Shaping an antibody interface on a charged helical surface of a DUF2007 protein

The site considered here, on a DUF2007 domain-containing protein from Bacillales, poses a problem of mixed chemistry. Arginines and glutamates lie among hydrophobic side chains on a largely helical surface, so a binder must cover the nonpolar patches while giving partners to the charges it buries. All structures and effects described here are computed predictions, with no binding measurements behind them.

Target sequence: MGCRCMWIKWVTIHESYGLPRIAQECRRYLEMKGIRVRLLSKQTKKAGHVYTLQVPLAQQEQAKVLLRDFKNTLK

Starting antibody Fv: VH: QVQLVQSGAEVKKPGASVKVSCKASGYIFTYDYIQWVRQAPGQGLEWMGEISFYDDLIEYTENFKDRVTMTRDTSTSTVYMELSSLRSEDTAVYYCARTPIPGGFKSSDYVWGQGTLVTVSS VL: DIQMTQSPSSLSASVGDRVTITCGASENVEIRLNWYQQKPGKAPKLLIYGASYLKDGVPSRFSGSGSGTDFTLTISSLQPEDFATYYCQNLLDYPLTFGQGTKVEIK

Predicted complex (target, then binder):
């Protein structure tokens, strides 16, 4: 039988500059809602960090809806 | 209904350490931030750090990072703050405070512990 | 670091007065700002979260407004139980700094 495992294709759903607390808060919110999240940080030459939130392609549309909800609520 | 109950007052000598506990009552921590804040006599509130109970990620104020350690015990819903190399200016009331993560629990449940007086004197 | 500057540091007012306290942030904190009340010998308690949302059980005479760098706490008609020290706190990013406090005293 051939291999049936598939590589997870990670897609970026959000990118922001600075604000590590908000980036982690967003990751925690999505994970609480059942989304697999990869949070990447990269220091830039412009003196700051870029934070990239990635999710599996299969969860992209669900994650986009949840991200919009996160951005619209302080709760 | 949620309460944070802190350990009792302590008297310490300079150079000692103190470990203050903060236990959730009537609730189990899951998606909470716990902040530690101190207040010297007659002074304002000074933020010391924050621990995420969900994933044990921690941030300290730069002033304290070499002397403070925050830990959690998920089995007892308790967080701890330990301050080492105590000085007289560390005399203060130490508070823990719960901040729910957005979208988790009701955000109206911001709660402070009752405070723990730590007195550092020769 | 984001610095929070409250004004005034203290004030005296009479019961029934309208009281306004301001909090200025050195950087944009969006609406991630809380207001607390503290009475002597007691832990602080939350009044307002997210710049303008009243915590459950807080009287409606308390209100908050502002976004970005300029925030206001207003008590529309001061009551005897409102004599306390008020603090704002940045919740956008570390360190989660407090303002220096505003003491409200009865005249």
């Amino acid at each position: 039988m051939g291999c049936r495992c598939m590589w997870i294709k990670w897609v970026t759903i959000h990118e922001s500059y600075g604000l590590p607390r908000i980036a982690q808060e967003c990751r925690r919110y999505l994970e609480m809602k059942g989304i697999r999240v990869r949070l990447l940080s990269k220091q830039t030459k412009k003196a700051g960090h870029v934070y990239t939130l990635q999710v599996p392609l299969a969860q992209q549309e669900q994650a986009k809806v949840l991200l919009r909800d996160f951005k619209n609520t302080l709760k | 209904q949620v309460q944070l109950v802190q350990s009792g007052a302590e008297v310490k000598k300079p150079g000692a350490s103190v470990k203050v506990s903060c236990k959730a009552s009537g609730y189990i921590f899951t998606y909470d931030y716990i902040q530690w804040v101190r207040q010297a006599p007659g002074q304002g509130l000074e933020w010391m750090g924050e621990i995420s109970f969900y994933d044990d990620l921690i941030e300290y104020t730069e002033n304290f990072k070499d002397r403070v350690t925050m830990t959690r015990d998920t089995s007892t819903s308790t967080v701890y703050m330990e301050l080492s190399s105590l000085r007289s200016e560390d005399t203060a009331v130490y508070y823990c405070a719960r901040t729910p993560i957005p979208g988790g629990f009701k955000s109206s449940d911001y709660v402070w512990g009752q405070g723990t007086l730590v007195t550092v004197s020769s | 670091d984001i610095q929070m500057t409250q004004s005034p540091s203290s004030l005296s007012a009479s019961v029934g007065d309208r009281v306004t306290i301001t909090c200025g942030a050195s950087e944009n904190v969006e609406i991630r700002l809380n207001w607390y009340q503290q009475k002597p010998g007691k832990a602080p308690k939350l009044l307002i979260y997210g710049a303008s949302y009243l915590k459950d059980g807080v009287p409606s005479r308390f209100s908050g407004s502002g976004s970005g760098t300029d925030f206001t706490l207003t008590i529309s008609s001061l009551q005897p139980e409102d004599f306390a020290t008020y603090y704002c706190q940045n919740l956008l990013d570390y360190p989660l700094t407090f303002g220096q406090g505003t003491k409200v005293e009865i005249k």

Antibody residues are marked HC (heavy chain) or LC (light chain) and numbered sequentially along each chain; unmarked residues belong to the target. Each round alters the template, the best design so far, and is judged against it.

1. HC Tyr31Leu + LC Leu96Trp alters a CDR-H1 residue lying against Met32 and a CDR-L3 residue lying against Arg21. The modelled interface deteriorates sharply, and no reliable pose emerges. Tryptophan may crowd Arg21, or leucine may cover Met32 poorly, but the two effects cannot be separated.

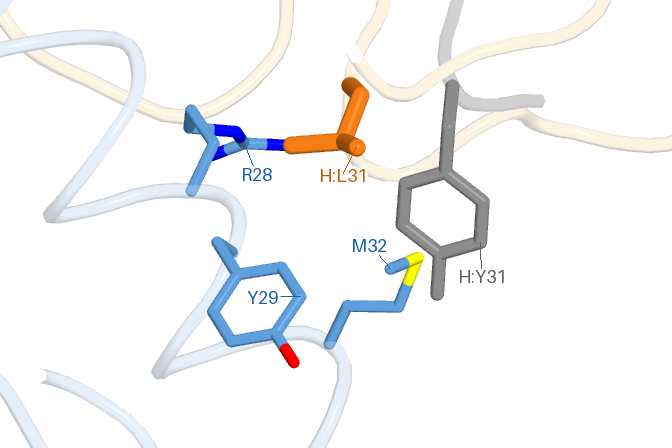
HC Tyr31Leu near Arg28, Tyr29 and Met32, with the old side chain gray, the new one orange and target residues blue. In every panel, a dashed line is a polar contact in that particular model; the discussion ignores those that don't recur across predictions.

2. In HC Tyr31Leu + LC Asp93Lys, the change opposite Met32 is paired with replacement of a CDR-L3 aspartate that contacts Leu19 and Pro20 and hydrogen-bonds to the Arg21 backbone. The predicted effect is negative. HC Leu31 finds no consistent partner, and LC Lys93 keeps only Leu19. Either loss could matter; lysine cannot accept a hydrogen bond as a carboxylate does.

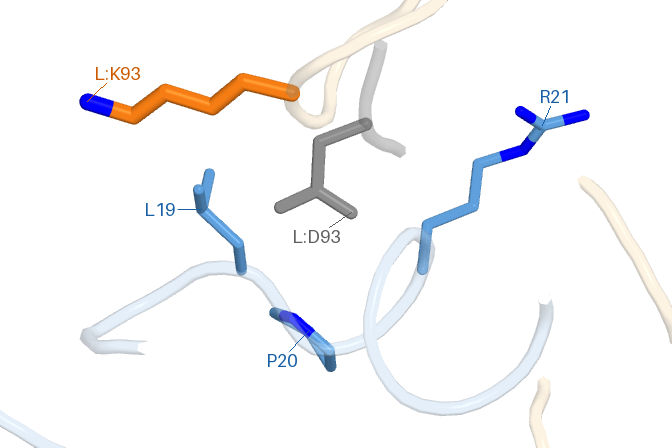
LC Asp93Lys beside Leu19, Pro20 and Arg21.

3. HC Gly104Ile + LC Leu91Thr changes a CDR-H3 glycine with no regular target contact and a CDR-L3 leucine that makes a backbone hydrogen bond with Arg21. The pair is predicted to weaken binding, and the pose becomes uncertain. Both new residues branch at the β-carbon, which might strain either loop.

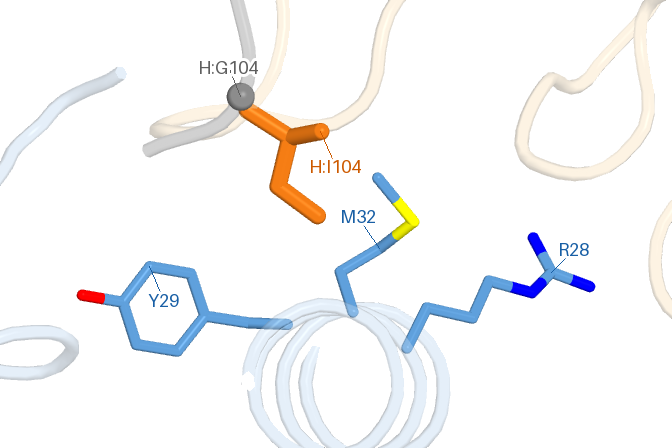
HC Gly104Ile with Arg28, Tyr29 and Met32.

4. LC Asp93Tyr alone puts an aromatic ring in place of the aspartate that meets Leu19, Pro20 and the Arg21 backbone. It is computed to be strongly unfavorable, leaving no dependable pose. Arg21 lies at the start of a helix, where backbone NH groups lack partners, and a short carboxylate probably satisfies them as tyrosine cannot.

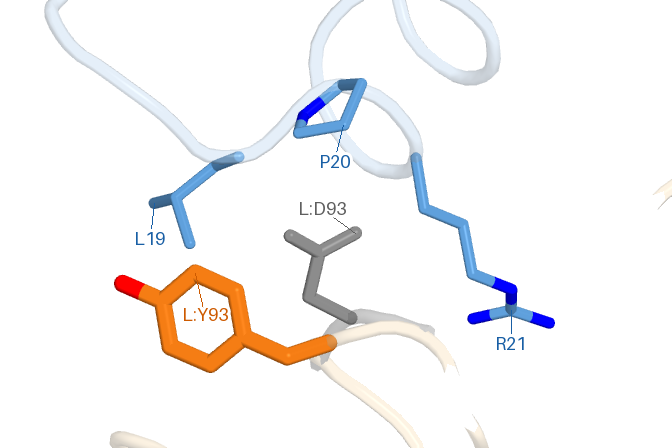
LC Asp93Tyr laid onto the template pose, beside Leu19, Pro20 and Arg21.

5. LC Tyr49Asn shrinks a framework residue that has no stable contact with the target. The change is predicted to be harmless but brings no clear gain, so the template stays. The asparagine only grazes Leu74, suggesting a peripheral position.

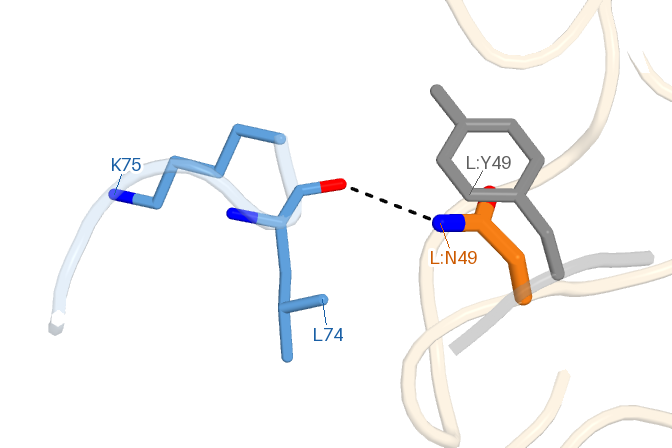
LC Tyr49Asn near Leu74 and Lys75.

6. Four changes come together in HC Tyr54His + HC Asp55Arg + LC Ile31Asp + LC Tyr94Arg. In CDR-H2, HC Tyr54 rests on Arg28 and Glu31, hydrogen-bonding to the latter, and HC Asp55 forms salt bridges with Arg27 and Arg28. LC Ile31 touches Leu74, and LC Tyr94 touches Arg21. The predicted effect is severely negative, with no trustworthy pose. Repulsion is plausible, since two new arginines occupy positions facing target arginines, though no single change can be blamed.

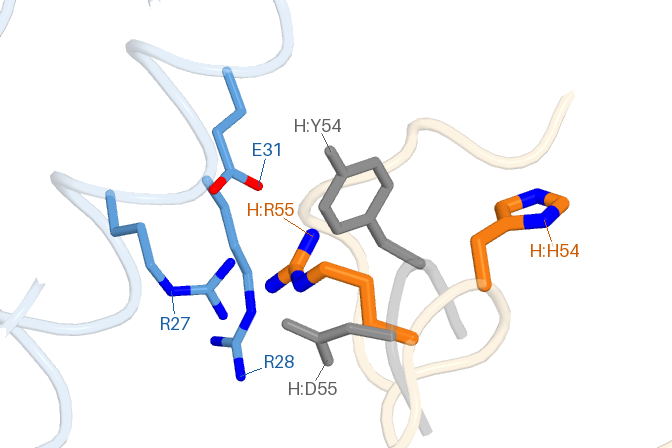
HC Asp55Arg and HC Tyr54His laid onto the template pose, with Arg27, Arg28 and Glu31.

7. HC Leu57Lys replaces a CDR-H2 leucine that only brushes Gln24, Arg27 and Arg28. The modelled interface improves, and this design becomes the template. The lysine settles against Gln24, while HC Tyr54 gains contact with Met32. A long, flexible side chain may suit this polar edge, although the contacts do not explain why a positive charge is tolerated near two arginines.

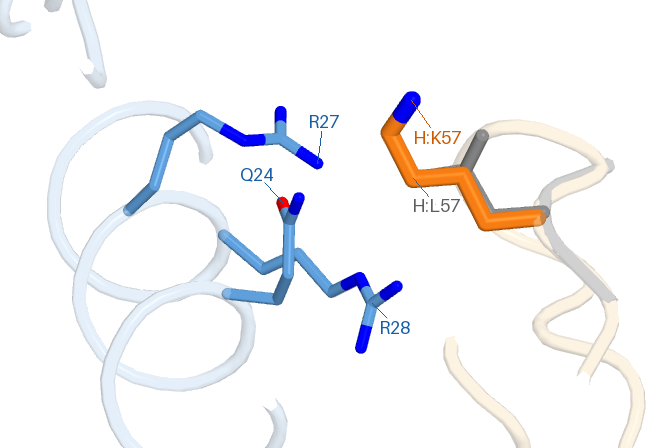
HC Leu57Lys with Gln24, Arg27 and Arg28.

8. HC Tyr33Ala + LC Leu96Pro removes a CDR-H1 tyrosine, which in this template lies against Glu25 and hydrogen-bonds to Glu25 and Arg28, along with the leucine touching Arg21. The pair is predicted to be very harmful, and the complex cannot be placed reliably. Alanine offers neither ring nor hydroxyl, and proline may also distort CDR-L3.

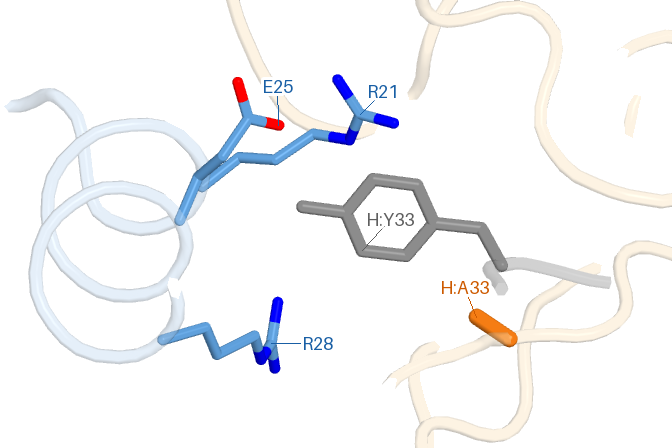
HC Tyr33Ala laid onto the template pose, with Arg21, Glu25 and Arg28.

9. HC Pro102Leu exchanges the CDR-H3 proline that rests on Glu25. This is predicted to weaken binding, even though the leucine touches Glu25, Phe70, Thr73 and Leu74 and makes a backbone hydrogen bond with Glu25. The added contacts do not account for the result; losing proline's rigidity may be costly in this version of the loop.

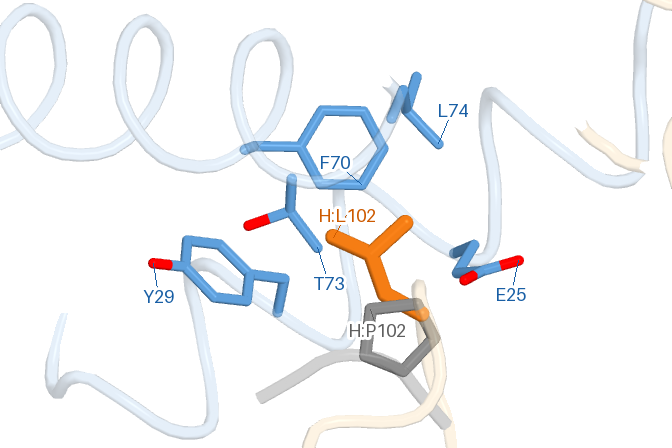
HC Pro102Leu among Glu25, Tyr29, Phe70, Thr73 and Leu74.

10. HC Asp55Trp + LC Asp93Glu replaces the aspartate paired with Arg27 and Arg28 and lengthens the one bonded to the Arg21 backbone. The modelled interface deteriorates greatly. HC Trp55 lies against Gln24 with no salt bridges, and HC Tyr33 and HC Ser52 lose their hydrogen bonds to Arg28. LC Glu93 retains Leu19 and Pro20 but misses the backbone bond. Both charge and reach appear to matter, though their shares are unknown.

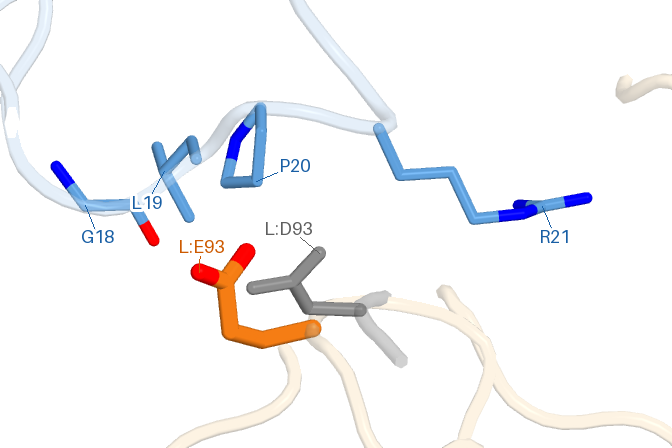
LC Asp93Glu beside Gly18, Leu19, Pro20 and Arg21.

11. HC Tyr33Asn + HC Pro102Ala + LC Arg32Ile + LC Tyr49Val alters three partners of Glu25 and a framework tyrosine that now skims Leu74. HC Tyr33 also bonds to Arg28, while LC Arg32, in CDR-L1, forms a salt bridge with Glu25, touches Ile22 and Leu74, and sits near the like charge of Arg21. The set is computed to be highly unfavorable and yields no credible pose. Stripping away so much of the support around Glu25 is a possible cause.

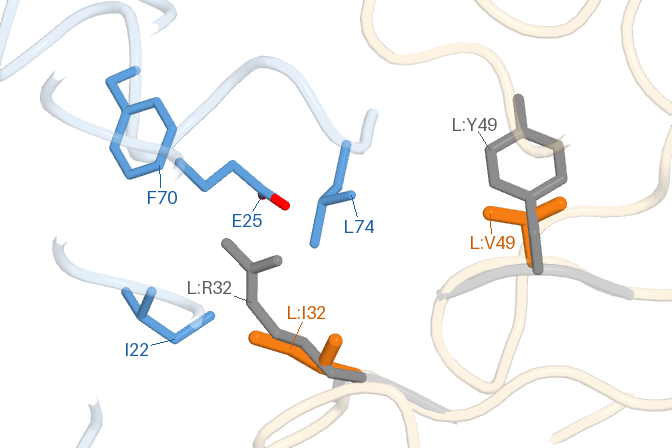
LC Arg32Ile and LC Tyr49Val laid onto the template pose, with Ile22, Glu25, Phe70 and Leu74.

12. LC Tyr53Asn changes a CDR-L2 tyrosine lying against Leu74 and Lys75, at the target's C-terminus. The predicted effect is neutral, and the change is not kept. Asparagine hydrogen-bonds to the Lys75 backbone, which perhaps offsets the lost ring contacts.

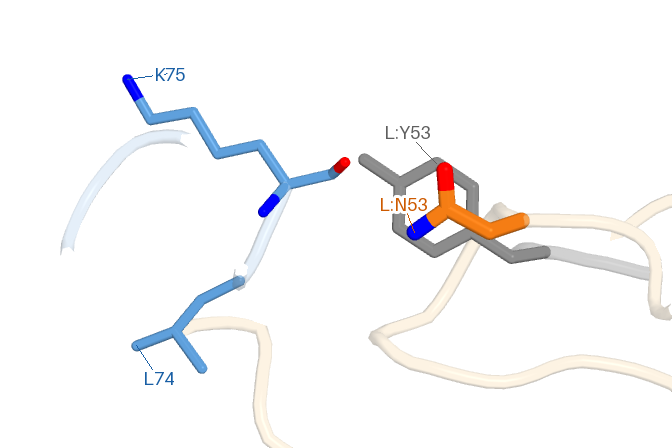
LC Tyr53Asn beside Leu74 and Lys75.

13. HC Glu50Trp + LC Glu30Ile + LC Tyr53Trp + LC Leu92Val spans four loops. HC Glu50 forms a salt bridge with Arg21, LC Glu30 grazes Leu19, LC Tyr53 meets Leu74 and Lys75, and LC Leu92 covers Leu19 and Ile22. The combination is predicted to weaken binding drastically, and no pose is well defined. Depriving Arg21 of its counter-charge is a likely contributor, but is not tested alone.

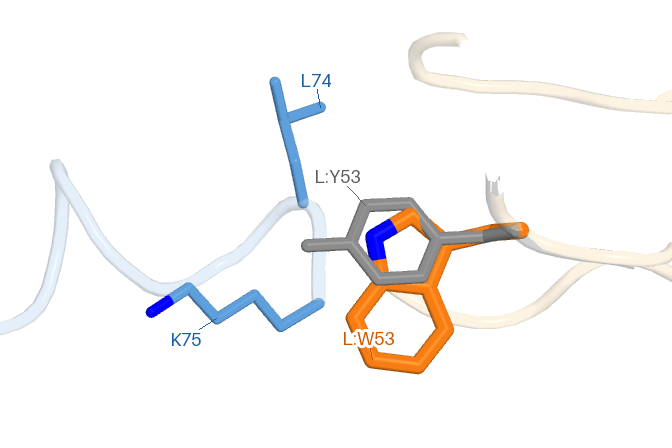
LC Tyr53Trp laid onto the template pose, beside Leu74 and Lys75.

14. HC Tyr33Arg + HC Glu50Asp + HC Pro102Ala + LC Leu91Arg changes the tyrosine bonded to Glu25 and Arg28, the proline on Glu25, and two polar links to Arg21. The modelled interface deteriorates badly, with no secure pose. The new arginines may repel Arg21 and Arg28, and the shorter acid may fall short of Arg21.

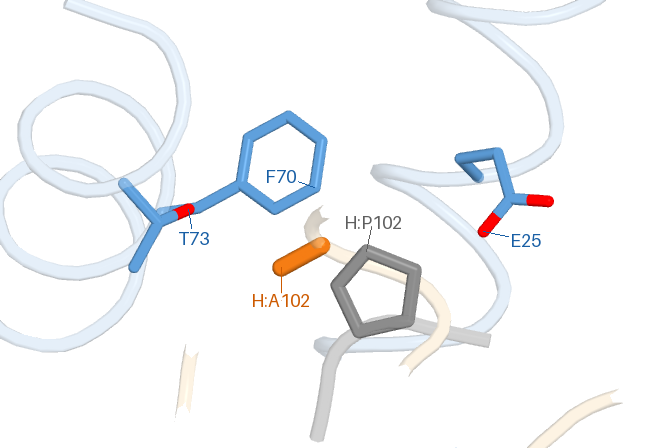
HC Pro102Ala with Glu25, Phe70 and Thr73.

15. In HC Phe53Leu + HC Pro102Leu + HC Gly103Phe + LC Glu30Tyr, HC Phe53 starts with no lasting contact and HC Pro102 rests on Glu25. HC Gly103 lightly touches Tyr29 and Met32, as LC Glu30 does Leu19. The predicted effect is positive, and all four changes enter the template. HC Leu102 now meets Tyr29 and Met32, HC Phe103 meets Thr73, and LC Tyr30 brushes Leu74, while HC Leu53 stays clear of the target. HC Ser52 loses its bond to Arg28, and LC Arg32 leaves Ile22 and Leu74. Greater hydrophobic coverage by CDR-H3 may be responsible. Since HC Pro102Leu is unfavorable alone, the gain evidently depends on at least one of its companions.

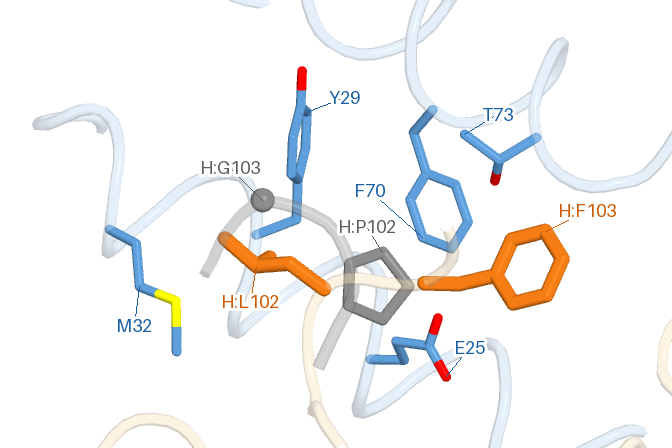
HC Pro102Leu and HC Gly103Phe with Glu25, Tyr29, Met32, Phe70 and Thr73.

16. HC Ile101Ser + HC Gly104Leu changes a CDR-H3 isoleucine lying on Arg28 and a glycine without a regular partner. The pair is predicted to be helpful and is carried forward. The new residues only graze Glu25 and Met32, respectively, but their neighbours shift: HC Leu102 gains packing and a backbone hydrogen bond with Glu25, and HC Phe103 reaches Arg28. The benefit probably comes from reseating the loop, and it arrives despite lost contacts, including the salt bridge from LC Arg32 to Glu25.

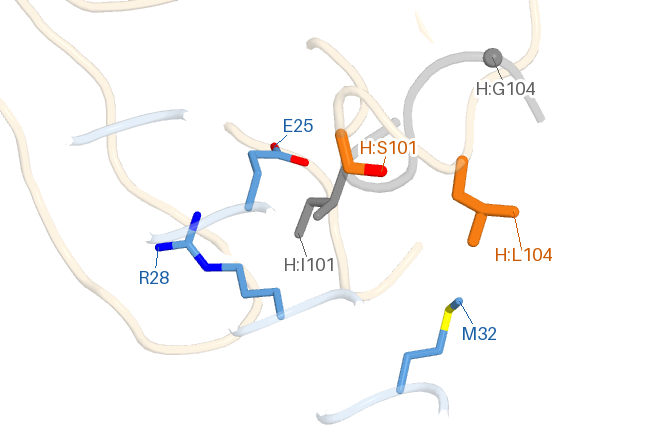
HC Ile101Ser and HC Gly104Leu with Glu25, Arg28 and Met32.

17. HC Tyr33Gln replaces the ring that now lies against Arg21 and Glu25 and hydrogen-bonds to Glu25 and Arg28. It is computed to be markedly unfavorable. Glutamine makes only glancing contact with Arg21 and Arg28, and HC Leu102 loses its hold on Glu25 and Leu74. Polarity alone seems insufficient: a rigid ring that positions a hydroxyl is what the alanine, asparagine, arginine and glutamine variants all lack.

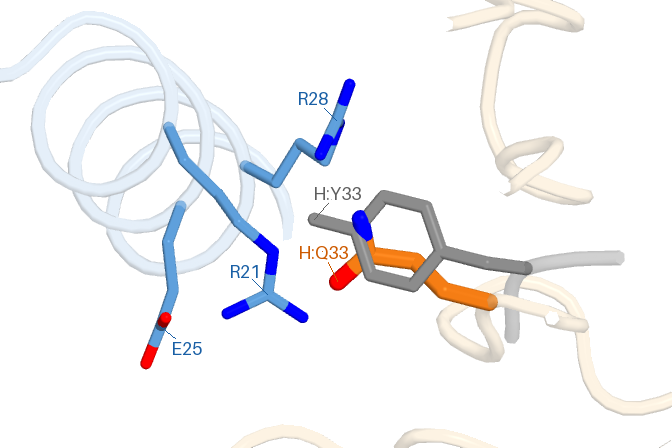
HC Tyr33Gln with Arg21, Glu25 and Arg28.

The best design is that of round 16, which carries HC Phe53Leu + HC Leu57Lys + HC Ile101Ser + HC Pro102Leu + HC Gly103Phe + HC Gly104Leu + LC Glu30Tyr. Its interface is modelled with confidence and is predicted to be far more favorable than the starting one.

Final antibody Fv: VH: QVQLVQSGAEVKKPGASVKVSCKASGYIFTYDYIQWVRQAPGQGLEWMGEISLYDDKIEYTENFKDRVTMTRDTSTSTVYMELSSLRSEDTAVYYCARTPSLFLFKSSDYVWGQGTLVTVSS VL: DIQMTQSPSSLSASVGDRVTITCGASENVYIRLNWYQQKPGKAPKLLIYGASYLKDGVPSRFSGSGSGTDFTLTISSLQPEDFATYYCQNLLDYPLTFGQGTKVEIK

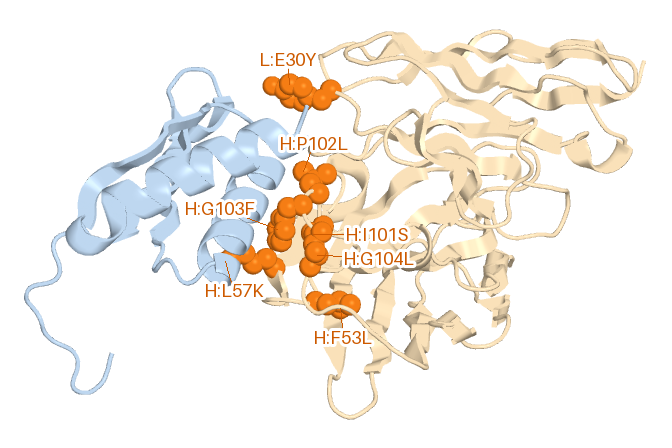
The final complex, with the target pale blue, the antibody pale orange and side chains that differ from the start as orange spheres.

For this target, the predictions favor a conserved polar core. Single changes support tyrosine at HC 33, between Arg21, Glu25 and Arg28, and aspartate at LC 93, bonded to the backbone of Arg21 and Ile22. Grouped changes suggest, less directly, keeping HC Glu50 opposite Arg21, HC Asp55 opposite Arg27 and Arg28, and HC Tyr54 beside Arg28 and Glu31.

Around this core, the models favor lysine at HC 57 against Gln24 and a hydrophobic CDR-H3 remodelled as a unit. There HC Leu102 lies on Glu25 and Leu74, and HC Phe103 spans Glu25, Arg28, Tyr29, Met32 and Phe70. LC 49 and LC 53 tolerate asparagine without benefit. The predictions argue against removing the HC 33 ring, replacing the core acids, or introducing arginine opposite the target's own arginines, and they show that more contacts need not mean a better interface.